# Fitting a nanobody to a Deinococcus DUF4177 protein

How does a binder grip a surface that offers so few large side chains in places? At this site on a DUF4177 domain-containing protein from Deinococcus, strands rich in glycine and serine lie beside aromatic rings and a polar, positively charged helix. A nanobody has to suit all these chemistries at once.

Target sequence: MVTTEERLELVGGVWAYQDRLATAFNEISVLEQMGEEGWELTGFGPLVLSFRRPEDAALRTRWTYERQQGRFTQKLRQELEGAGWLYVGSWMGTYHYFKRPA

Starting nanobody: QVQLQESGGGLVQPGGSLRLSCSASGSIFNIINMGWYRQALGKQRELVANIDSDGYPEYIDSVKGRFTISRDNAKNMVYLQMNSLKPEDTAVYFCNAFVQLPGVFYNSEDYWGQGTQVTVSS

The two are predicted to dock like this:
């Protein structure tokens, strides 16, 4: 599968970046809204989610997100990656964030 | 970049023991997990054991109770103690590190050692 990053490199496209404030209580809604608008999660901190998307709307893809709670094991990672999920990162060793092109 | 160096492979009789070691060096930002995979002749590489940064181990069923993974975070070392070895454990064993890369994008990438041969033969 050709990734969004690979497509931008082929045509010389430009990334837009945006941060959103979010807490553990509302971050799932923020992720859903941003993913529908083509924003790919690239990082996060205690109260911030960081995103990118192509400036050219024709190059955008929608993103879906999943937060898993518990231990991060290679078995979990293999199962989710086998279903097309990409690991983004973990918070406090307990919350593990994945993204997938919709 | 991250470089992994394995040692400790060899030839051993069934029921014997080996201890594998792996050191990680280079531009290390955040090692999420370290572990061991193996590849037998004509087969796909498979997970054997993994250990997270908190020291929590994970094993495939066929090695539980026989293999023990451990980690020294201060030295960026991981060890696999292999006891009660069987002929079906014969394979090239690869050290793996799953590393979070620095930069604008938080991406994770697997790094692999060159492998060390373990042969269990009577």
């Amino acid at each position: 599968m050709v990734t969004t990053e690979e497509r931008l490199e082929l045509v010389g496209g430009v990334w837009a970046y945006q941060d959103r404030l979010a807490t553990a209580f509302n971050e799932i809604s923020v992720l859903e809204q941003m993913g529908e608008e083509g924003w790919e999660l690239t990082g996060f901190g205690p109260l911030v989610l960081s995103f990118r998307r192509p400036e050219d709307a024709a190059l955008r893809t929608r993103w879906t997100y999943e937060r898993q709670q518990g231990r991060f094991t290679q078995k979990l990672r293999q199962e989710l990656e086998g279903a097309g999920w990409l690991y983004v990162g973990s918070w406090m060793g307990t919350y593990h964030y994945f993204k997938r092109p919709a | 970049q991250v470089q992994l160096q394995e040692s400790g492979g060899g030839l051993v009789q069934p029921g014997g023991s080996l201890r594998l070691s792996c050191s990680a060096s280079g531009s290390i930002f955040n090692i999420i997990n370290m572990g061991w995979y193996r590849q037998a002749l004509g087969k796909q590489r498979e997970l054997v054991a993994n250990i997270d940064s908190d020291g929590y181990p994970e094993y495939i069923d066929s090695v539980k109770g026989r293999f023990t993974i451990s980690r020294d975070n201060a030295k960026n070392m991981v060890y696999l103690q292999m006891n009660s070895l069987k002929p079906e454990d014969t394979a090239v064993y690869f050290c793996n590190a799953f590393v979070q890369l620095p930069g604008v994008f938080y991406n994770s990438e697997d790094y692999w050692g060159q492998g060390t041969q373990v042969t269990v033969s009577s």

All structures and binding changes here come from computer predictions, not measurements. Residues are numbered sequentially along each chain, not by an antibody scheme. Each candidate carries mutations in the nanobody and is compared with the incumbent, the best design so far.

## CDR1 and CDR3 along the target's strands

Q: Is the Ile32 to Asp candidate predicted to bind more tightly than the starting nanobody?

A: Yes, more tightly. In CDR1, Ile32 only grazes target Phe72 and Tyr87, whereas Asp hydrogen-bonds to target Tyr87 and the Ser90 backbone, donors that plausibly suit a carboxylate. The pose shifts: binder Asn50 gains a hydrogen bond to target Gln74, and binder Phe98 trades target Phe72 for Val88. Asp32 is carried forward.

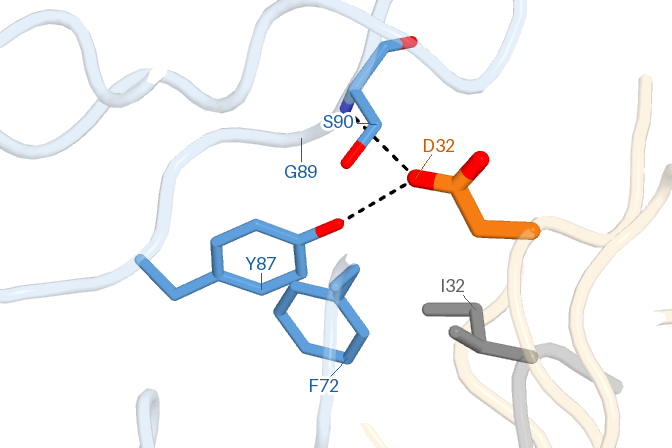
Ile32 to Asp, with the old side chain gray, the new one orange, and target Phe72, Tyr87, Gly89 and Ser90 blue. These views use one predicted model apiece and draw its polar contacts as dashes; the discussion ignores those that don't recur across predictions.

Q: Would you expect Asn107 to Val to destabilise the complex?

A: No, the complex is likely stabilised. Either side chain at this CDR3 position only brushes target Thr42, but binder Ser108 gains a backbone-to-backbone hydrogen bond with that threonine, and binder Phe29 settles against target Pro46. Valine favors extended backbones, which may help align the loop. Val107 is kept.

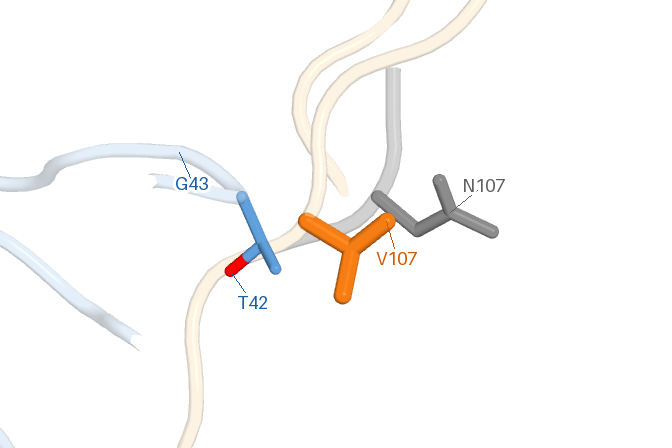
Asn107 to Val beside target Thr42 and Gly43.

## Around target Phe72 and Gln74

Q: How does Asn33 to Phe compare with the incumbent?

A: It probably underperforms by a wide margin. Asn33 in CDR1 rests against target Phe72 and hydrogen-bonds to target Tyr87. The candidate yields no reliable pose, perhaps because the ring cannot make that bond and needs more room.

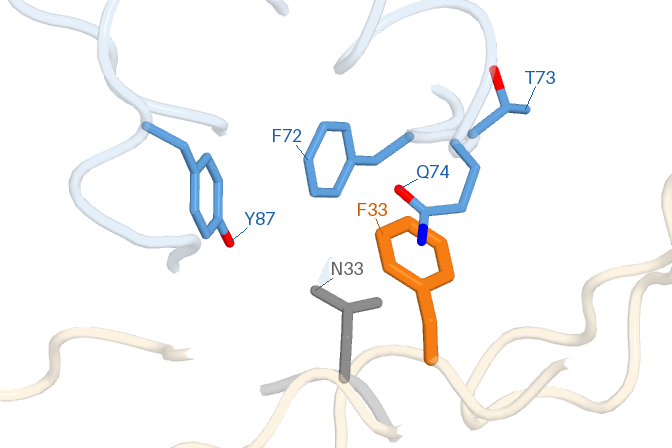
Asn33 to Phe among target Phe72, Thr73, Gln74 and Tyr87.

Q: Is the predicted effect of Asn50 to Gln on affinity positive, negative or null?

A: Strongly negative. Asn50 in CDR2 both touches and hydrogen-bonds to target Gln74, and with Gln the nanobody cannot be placed confidently. The amide is retained but sits a methylene further out, suggesting that reach matters here.

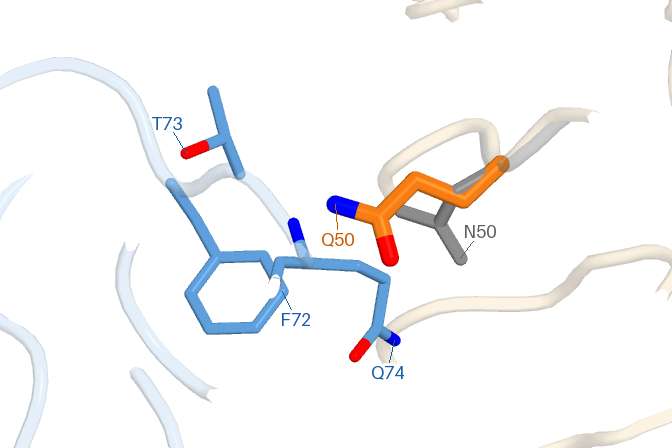
Asn50 to Gln, laid onto the earlier pose, with target Phe72, Thr73 and Gln74.

## CDR3 beside target Thr42

Q: With Tyr106 to Trp and Ser108 to Ala, is the nanobody expected to hold on as well as before?

A: Yes, and even better. Tyr106 lies over target Gly43, Phe44, Gly45 and Val48; Trp keeps the first three and exchanges Val48 for Pro46 and Ser50. Backbone hydrogen bonds persist at both mutated positions. Binder Asp32 also gains packing against target Gly89 and Ser90, and binder Phe98 against Gly89. A broader ring may suit the glycine-rich surface, but neither mutation is tested alone. Both join the incumbent.

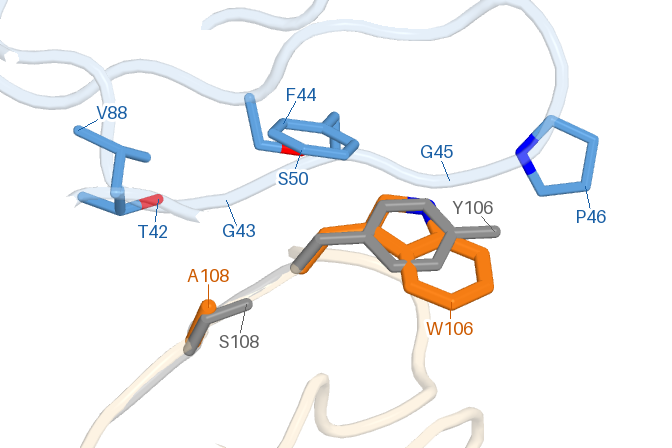
Tyr106 to Trp and Ser108 to Ala, with target Thr42 through Pro46, Ser50 and Val88.

Q: Do Val104 to Thr and Phe105 to His together tighten the modelled binding?

A: No, they loosen it. Phe105 contacts target Tyr17, Thr42, Ser50 and Phe51, while His keeps only Tyr17, and Thr104 loses valine's faint touch on target Asp19. Binder Phe29 and Asp32 lose packing too. The smaller, more polar ring may cover this patch poorly, though either mutation could be responsible.

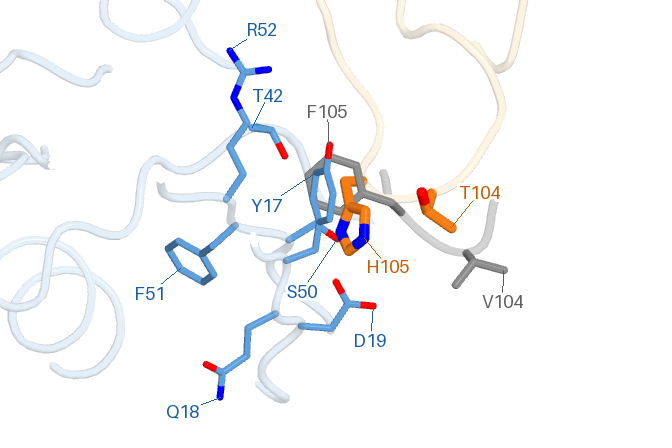
Val104 to Thr and Phe105 to His near target Tyr17, Asp19, Thr42, Ser50 and Phe51.

## The rim of the interface

Q: Is Asn30 to Arg likely to destabilise the complex?

A: Yes, the predicted destabilisation is large. Asn30 in CDR1 has no lasting target contact, whereas Arg hydrogen-bonds to the target Ser90 backbone and leans on target Trp91. Binder Asp32 meanwhile loses its packing against target Gly89. Arginine may disturb that neighbor, but the contacts alone do not explain so large a drop.

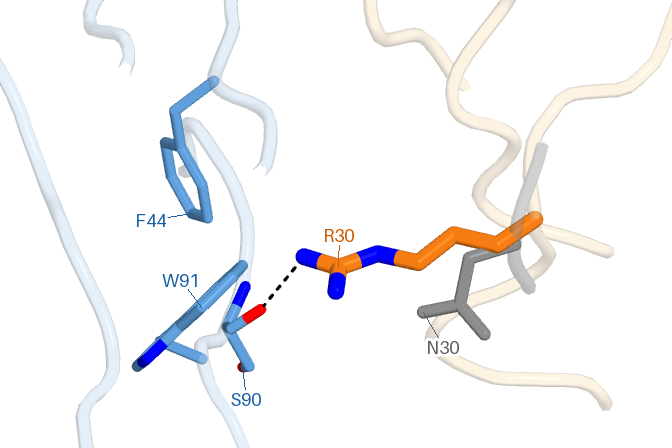
Asn30 to Arg with target Phe44, Ser90 and Trp91.

Q: How does Pro102 to Glu fare against the incumbent?

A: It probably does far worse. Neither residue makes steady contact with the target, yet binder Phe29 leaves target Pro46, and binder Asp32 stops packing against target Gly89 and Ser90. Proline restricts the backbone, so it may hold CDR3 in a shape that also helps CDR1 to seat.

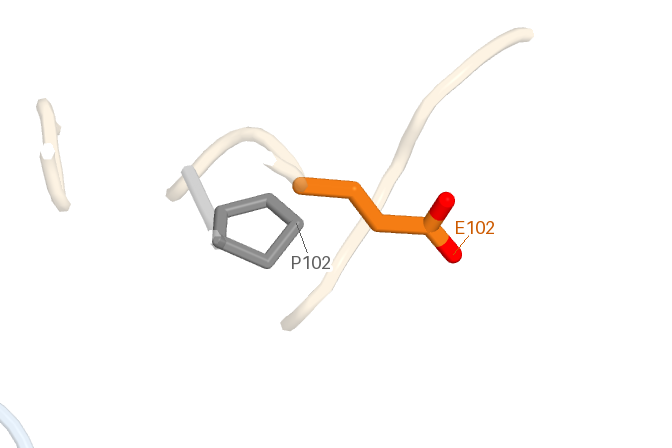
Pro102 to Glu, with no target residue close enough to draw.

Q: Is the computed effect of Val104 to Lys on affinity positive, negative or null?

A: Negative, and large. The light contact with target Asp19 disappears, and lysine forms no salt bridge in its place. Binder Phe29 loses target Pro46, while binder Asp32 and Phe98 both lose target Gly89. Compact, branched valine may support the shape of CDR3 better than a flexible, charged chain.

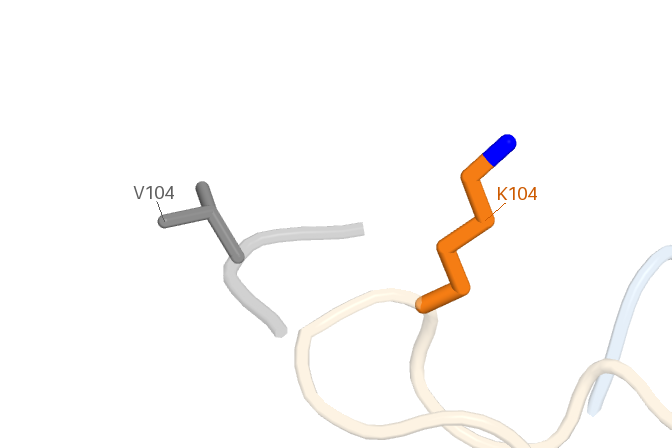
Val104 to Lys, with the old binder laid onto the new pose and no target residue near enough to draw.

## The glycine-rich strands

Q: Should the Trp106 to Ser candidate hold the target as well as the incumbent does?

A: No, it is predicted to hold on far less well. Trp106 covers target Gly43 through Pro46 and Ser50, and with Ser no dependable pose emerges. Serine could still offer the same backbone hydrogen bonds, so the missing ring surface is the likely cause.

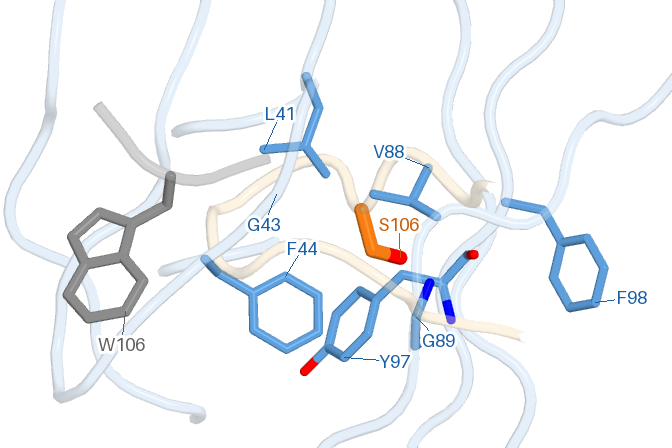
Trp106 to Ser, laid onto the earlier pose, with target residues including Gly43, Phe44, Val88 and Gly89.

Q: Is a candidate with Phe98 to Val and Trp106 to Tyr predicted to bind more tightly?

A: No, much less tightly. Binder Phe98 in CDR3 sits against target Arg77, Tyr87, Val88 and Gly89, whereas Val merely skims Gln74, Arg77 and Tyr87. In a shifted pose, Tyr106 bonds to the backbone of target Phe44 instead of to Thr42 and Ser50. Binder Asp52 gains a salt bridge to target Arg71, but binder Asp32 loses its bond to target Ser90. Earlier incumbents tolerate Tyr106, which casts suspicion on Val98 without isolating it.

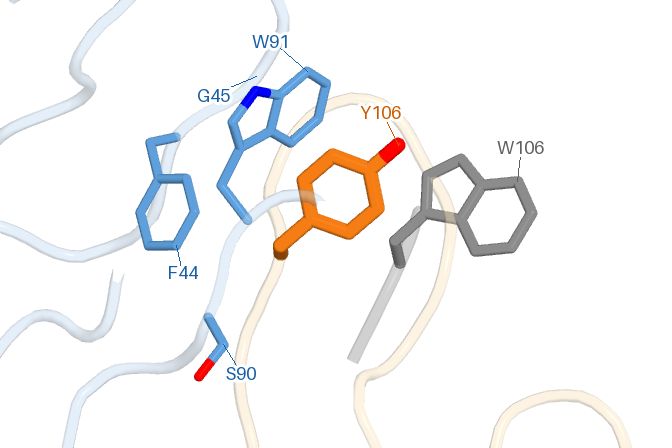
Trp106 to Tyr, with the old binder laid onto the new pose, beside target Phe44, Gly45, Ser90 and Trp91.

Q: Would you expect Gln100 to Met to destabilise the complex?

A: Yes, probably severely. Gln100 in CDR3 lightly touches target Gly43, Phe44, Val88, Gly89 and Ser90, and the Met candidate has no trustworthy pose. Such faint contacts explain little, though a polar amide may suit this backbone-lined spot better than a greasy thioether.

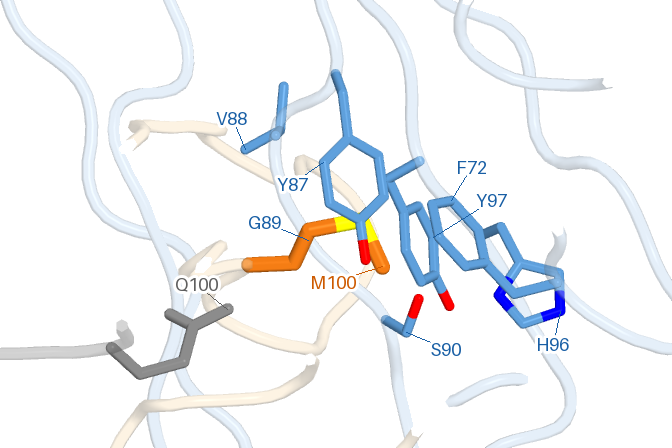
Gln100 to Met, laid onto the earlier pose, near target Phe72 and Tyr87 through Ser90.

Q: How do Asp32 to Glu and Tyr59 to Leu together compare with the incumbent?

A: They probably fall far short. Glu32 hydrogen-bonds to target Tyr87 but gives up aspartate's contacts with target Gly89 and Ser90. Binder Phe29, Asn33 and Phe98 also lose contacts. Position 59 in CDR2 engages the target steadily in neither form. The longer acid may fit poorly, although an indirect cost from Leu59 remains possible.

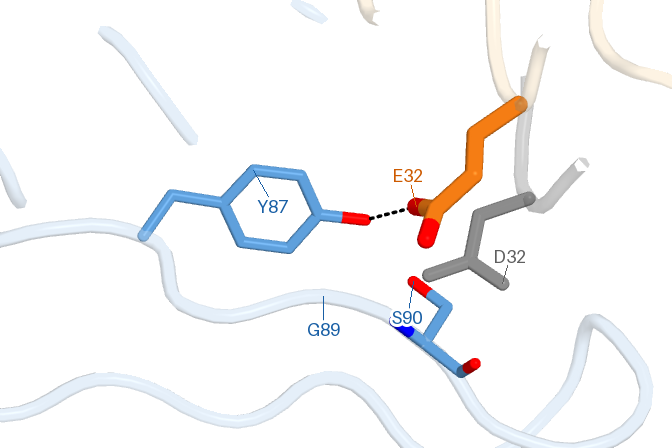
Asp32 to Glu with target Tyr87, Gly89 and Ser90.

Q: Is the modelled effect of Asp32 to Ser on affinity positive, negative or null?

A: Sharply negative. Serine loses the hold on target Gly89 and Ser90, and the nanobody shifts. Its framework Leu47 meets target Lys75 and Gln78, while its Asn33 lets go of target Phe72 and Gln74. Being small and polar is apparently not enough at position 32.

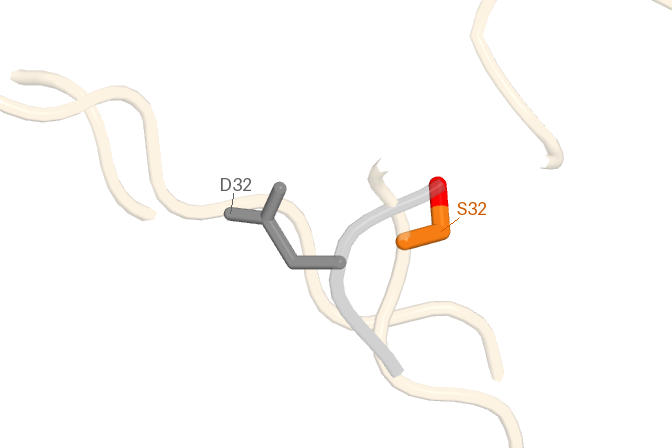
Asp32 to Ser, with the old binder laid onto the new pose and no target residue within drawing range.

Q: After Gln100 to Glu, is the nanobody expected to hold on as well as before?

A: No, much less well. Glu has nearly the shape of the glutamine lying between the target's Gly43 and Gly89 strands, yet no convincing pose is found. Burying an unpaired charge may be costly. Taken with the Met result, this suggests a need for a side chain that is both polar and neutral.

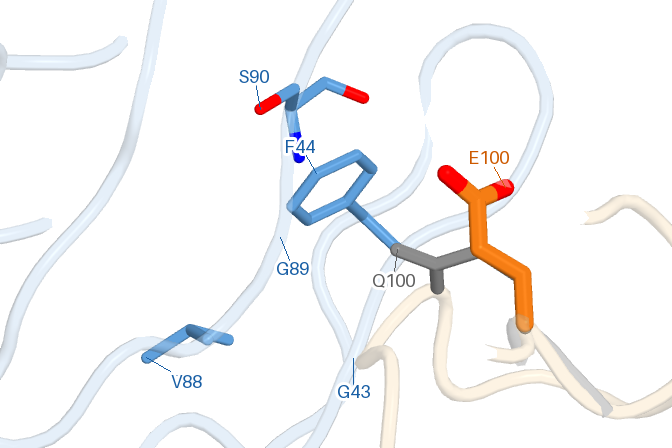
Gln100 to Glu, laid onto the earlier pose, with target Gly43, Phe44, Val88, Gly89 and Ser90.

Q: Do Asp32 to Leu and Asp54 to Glu give tighter predicted binding?

A: No, far weaker. Asp32 bonds to the target Ser90 backbone, while Asp54 in CDR2 only grazes target Met92 and Gly93. The candidate cannot be positioned reliably. Leucine's side chain cannot accept a hydrogen bond, a plausible cause, but the two mutations are not separated.

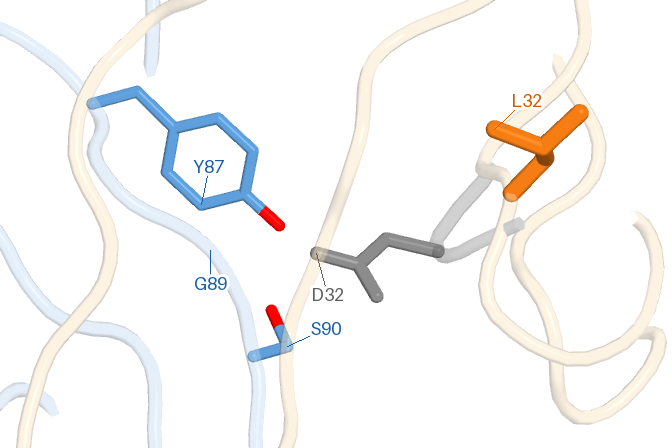
Asp32 to Leu, laid onto the earlier pose, beside target Tyr87, Gly89 and Ser90.

## The patches at target Tyr17 and Pro46

Q: Would you expect Phe105 to Gln to destabilise the complex?

A: Yes, it is likely to be greatly destabilised. Gln keeps target Tyr17 but loses Thr42, Ser50 and Phe51, and binder Phe29 and Asp32 lose packing as well. The His105 candidate shows the same pattern, supporting the inference that this patch prefers a large hydrophobic ring.

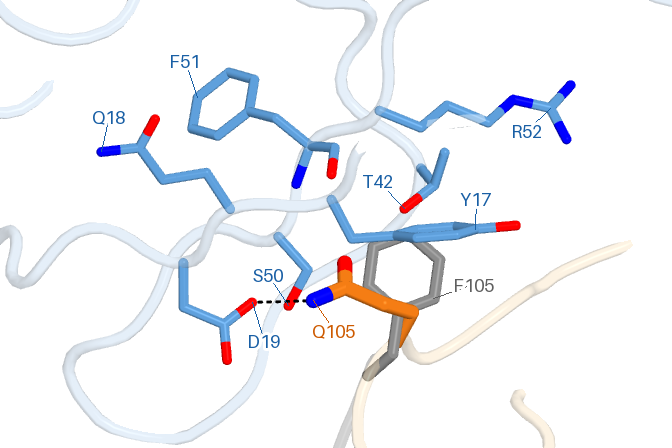
Phe105 to Gln near target Tyr17, Thr42, Ser50 and Phe51.

Q: How does Phe29 to Met measure up to the incumbent?

A: It probably underperforms badly. Phe29 in CDR1 rests on target Pro46, whereas Met finds no stable partner. Binder Asp32 loses target Gly89, and binder Asn33 and Tyr37 lose their hydrogen bonds to target Gln74. Aromatic faces stack well on proline, an arrangement that flexible methionine may not reproduce.

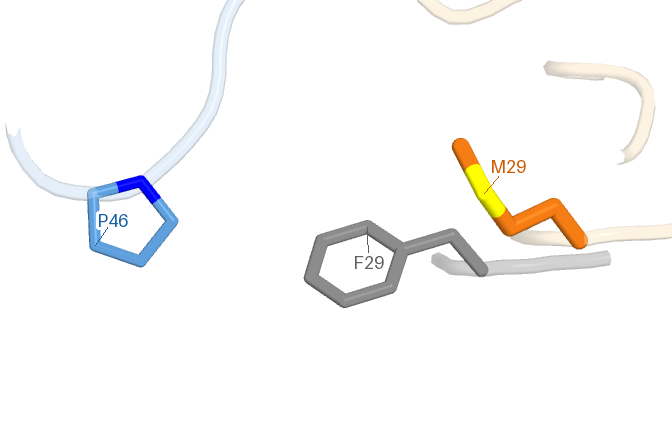
Phe29 to Met beside target Pro46.

## The whole interface

The best design combines Ile32 to Asp, Tyr106 to Trp, Asn107 to Val and Ser108 to Ala. It is predicted to be far better than the starting nanobody, with moderate confidence in its modelled interface.

Final nanobody: QVQLQESGGGLVQPGGSLRLSCSASGSIFNIDNMGWYRQALGKQRELVANIDSDGYPEYIDSVKGRFTISRDNAKNMVYLQMNSLKPEDTAVYFCNAFVQLPGVFWVAEDYWGQGTQVTVSS

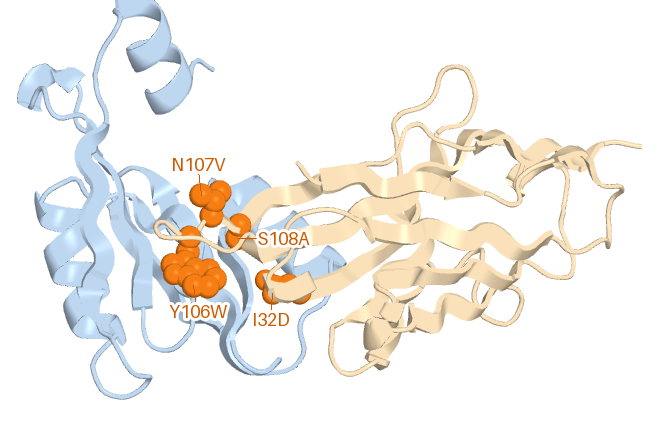
The final complex, with the target pale blue, the binder pale orange, and side chains that differ from the start as orange spheres.

The predictions favor aromatic rings spread over the target's strands and the adjoining loop: binder Phe29 on target Pro46, Phe98 against target Arg77 and Tyr87 through Gly89, Phe105 by target Tyr17 and Phe51, and Trp106 across target Gly43 through Pro46. They also favor a CDR3 whose backbone bonds to target Thr42, with Pro102, Val104 and Val107 probably supporting its shape.

At the polar positions, they favor closely matched side chains: binder Asp32 at the target Ser90 backbone, Asn33 and Asn50 at target Gln74, and neutral Gln100 between the strands. Binder Glu58 bonds to the backbone of the target helix and binder Asp110 pairs with target Arg77, although no candidate tests either. The changes to avoid, on these predictions, are shrinking the rings, lengthening or replacing the short polar side chains, and adding charge at binder positions 30, 100, 102 or 104.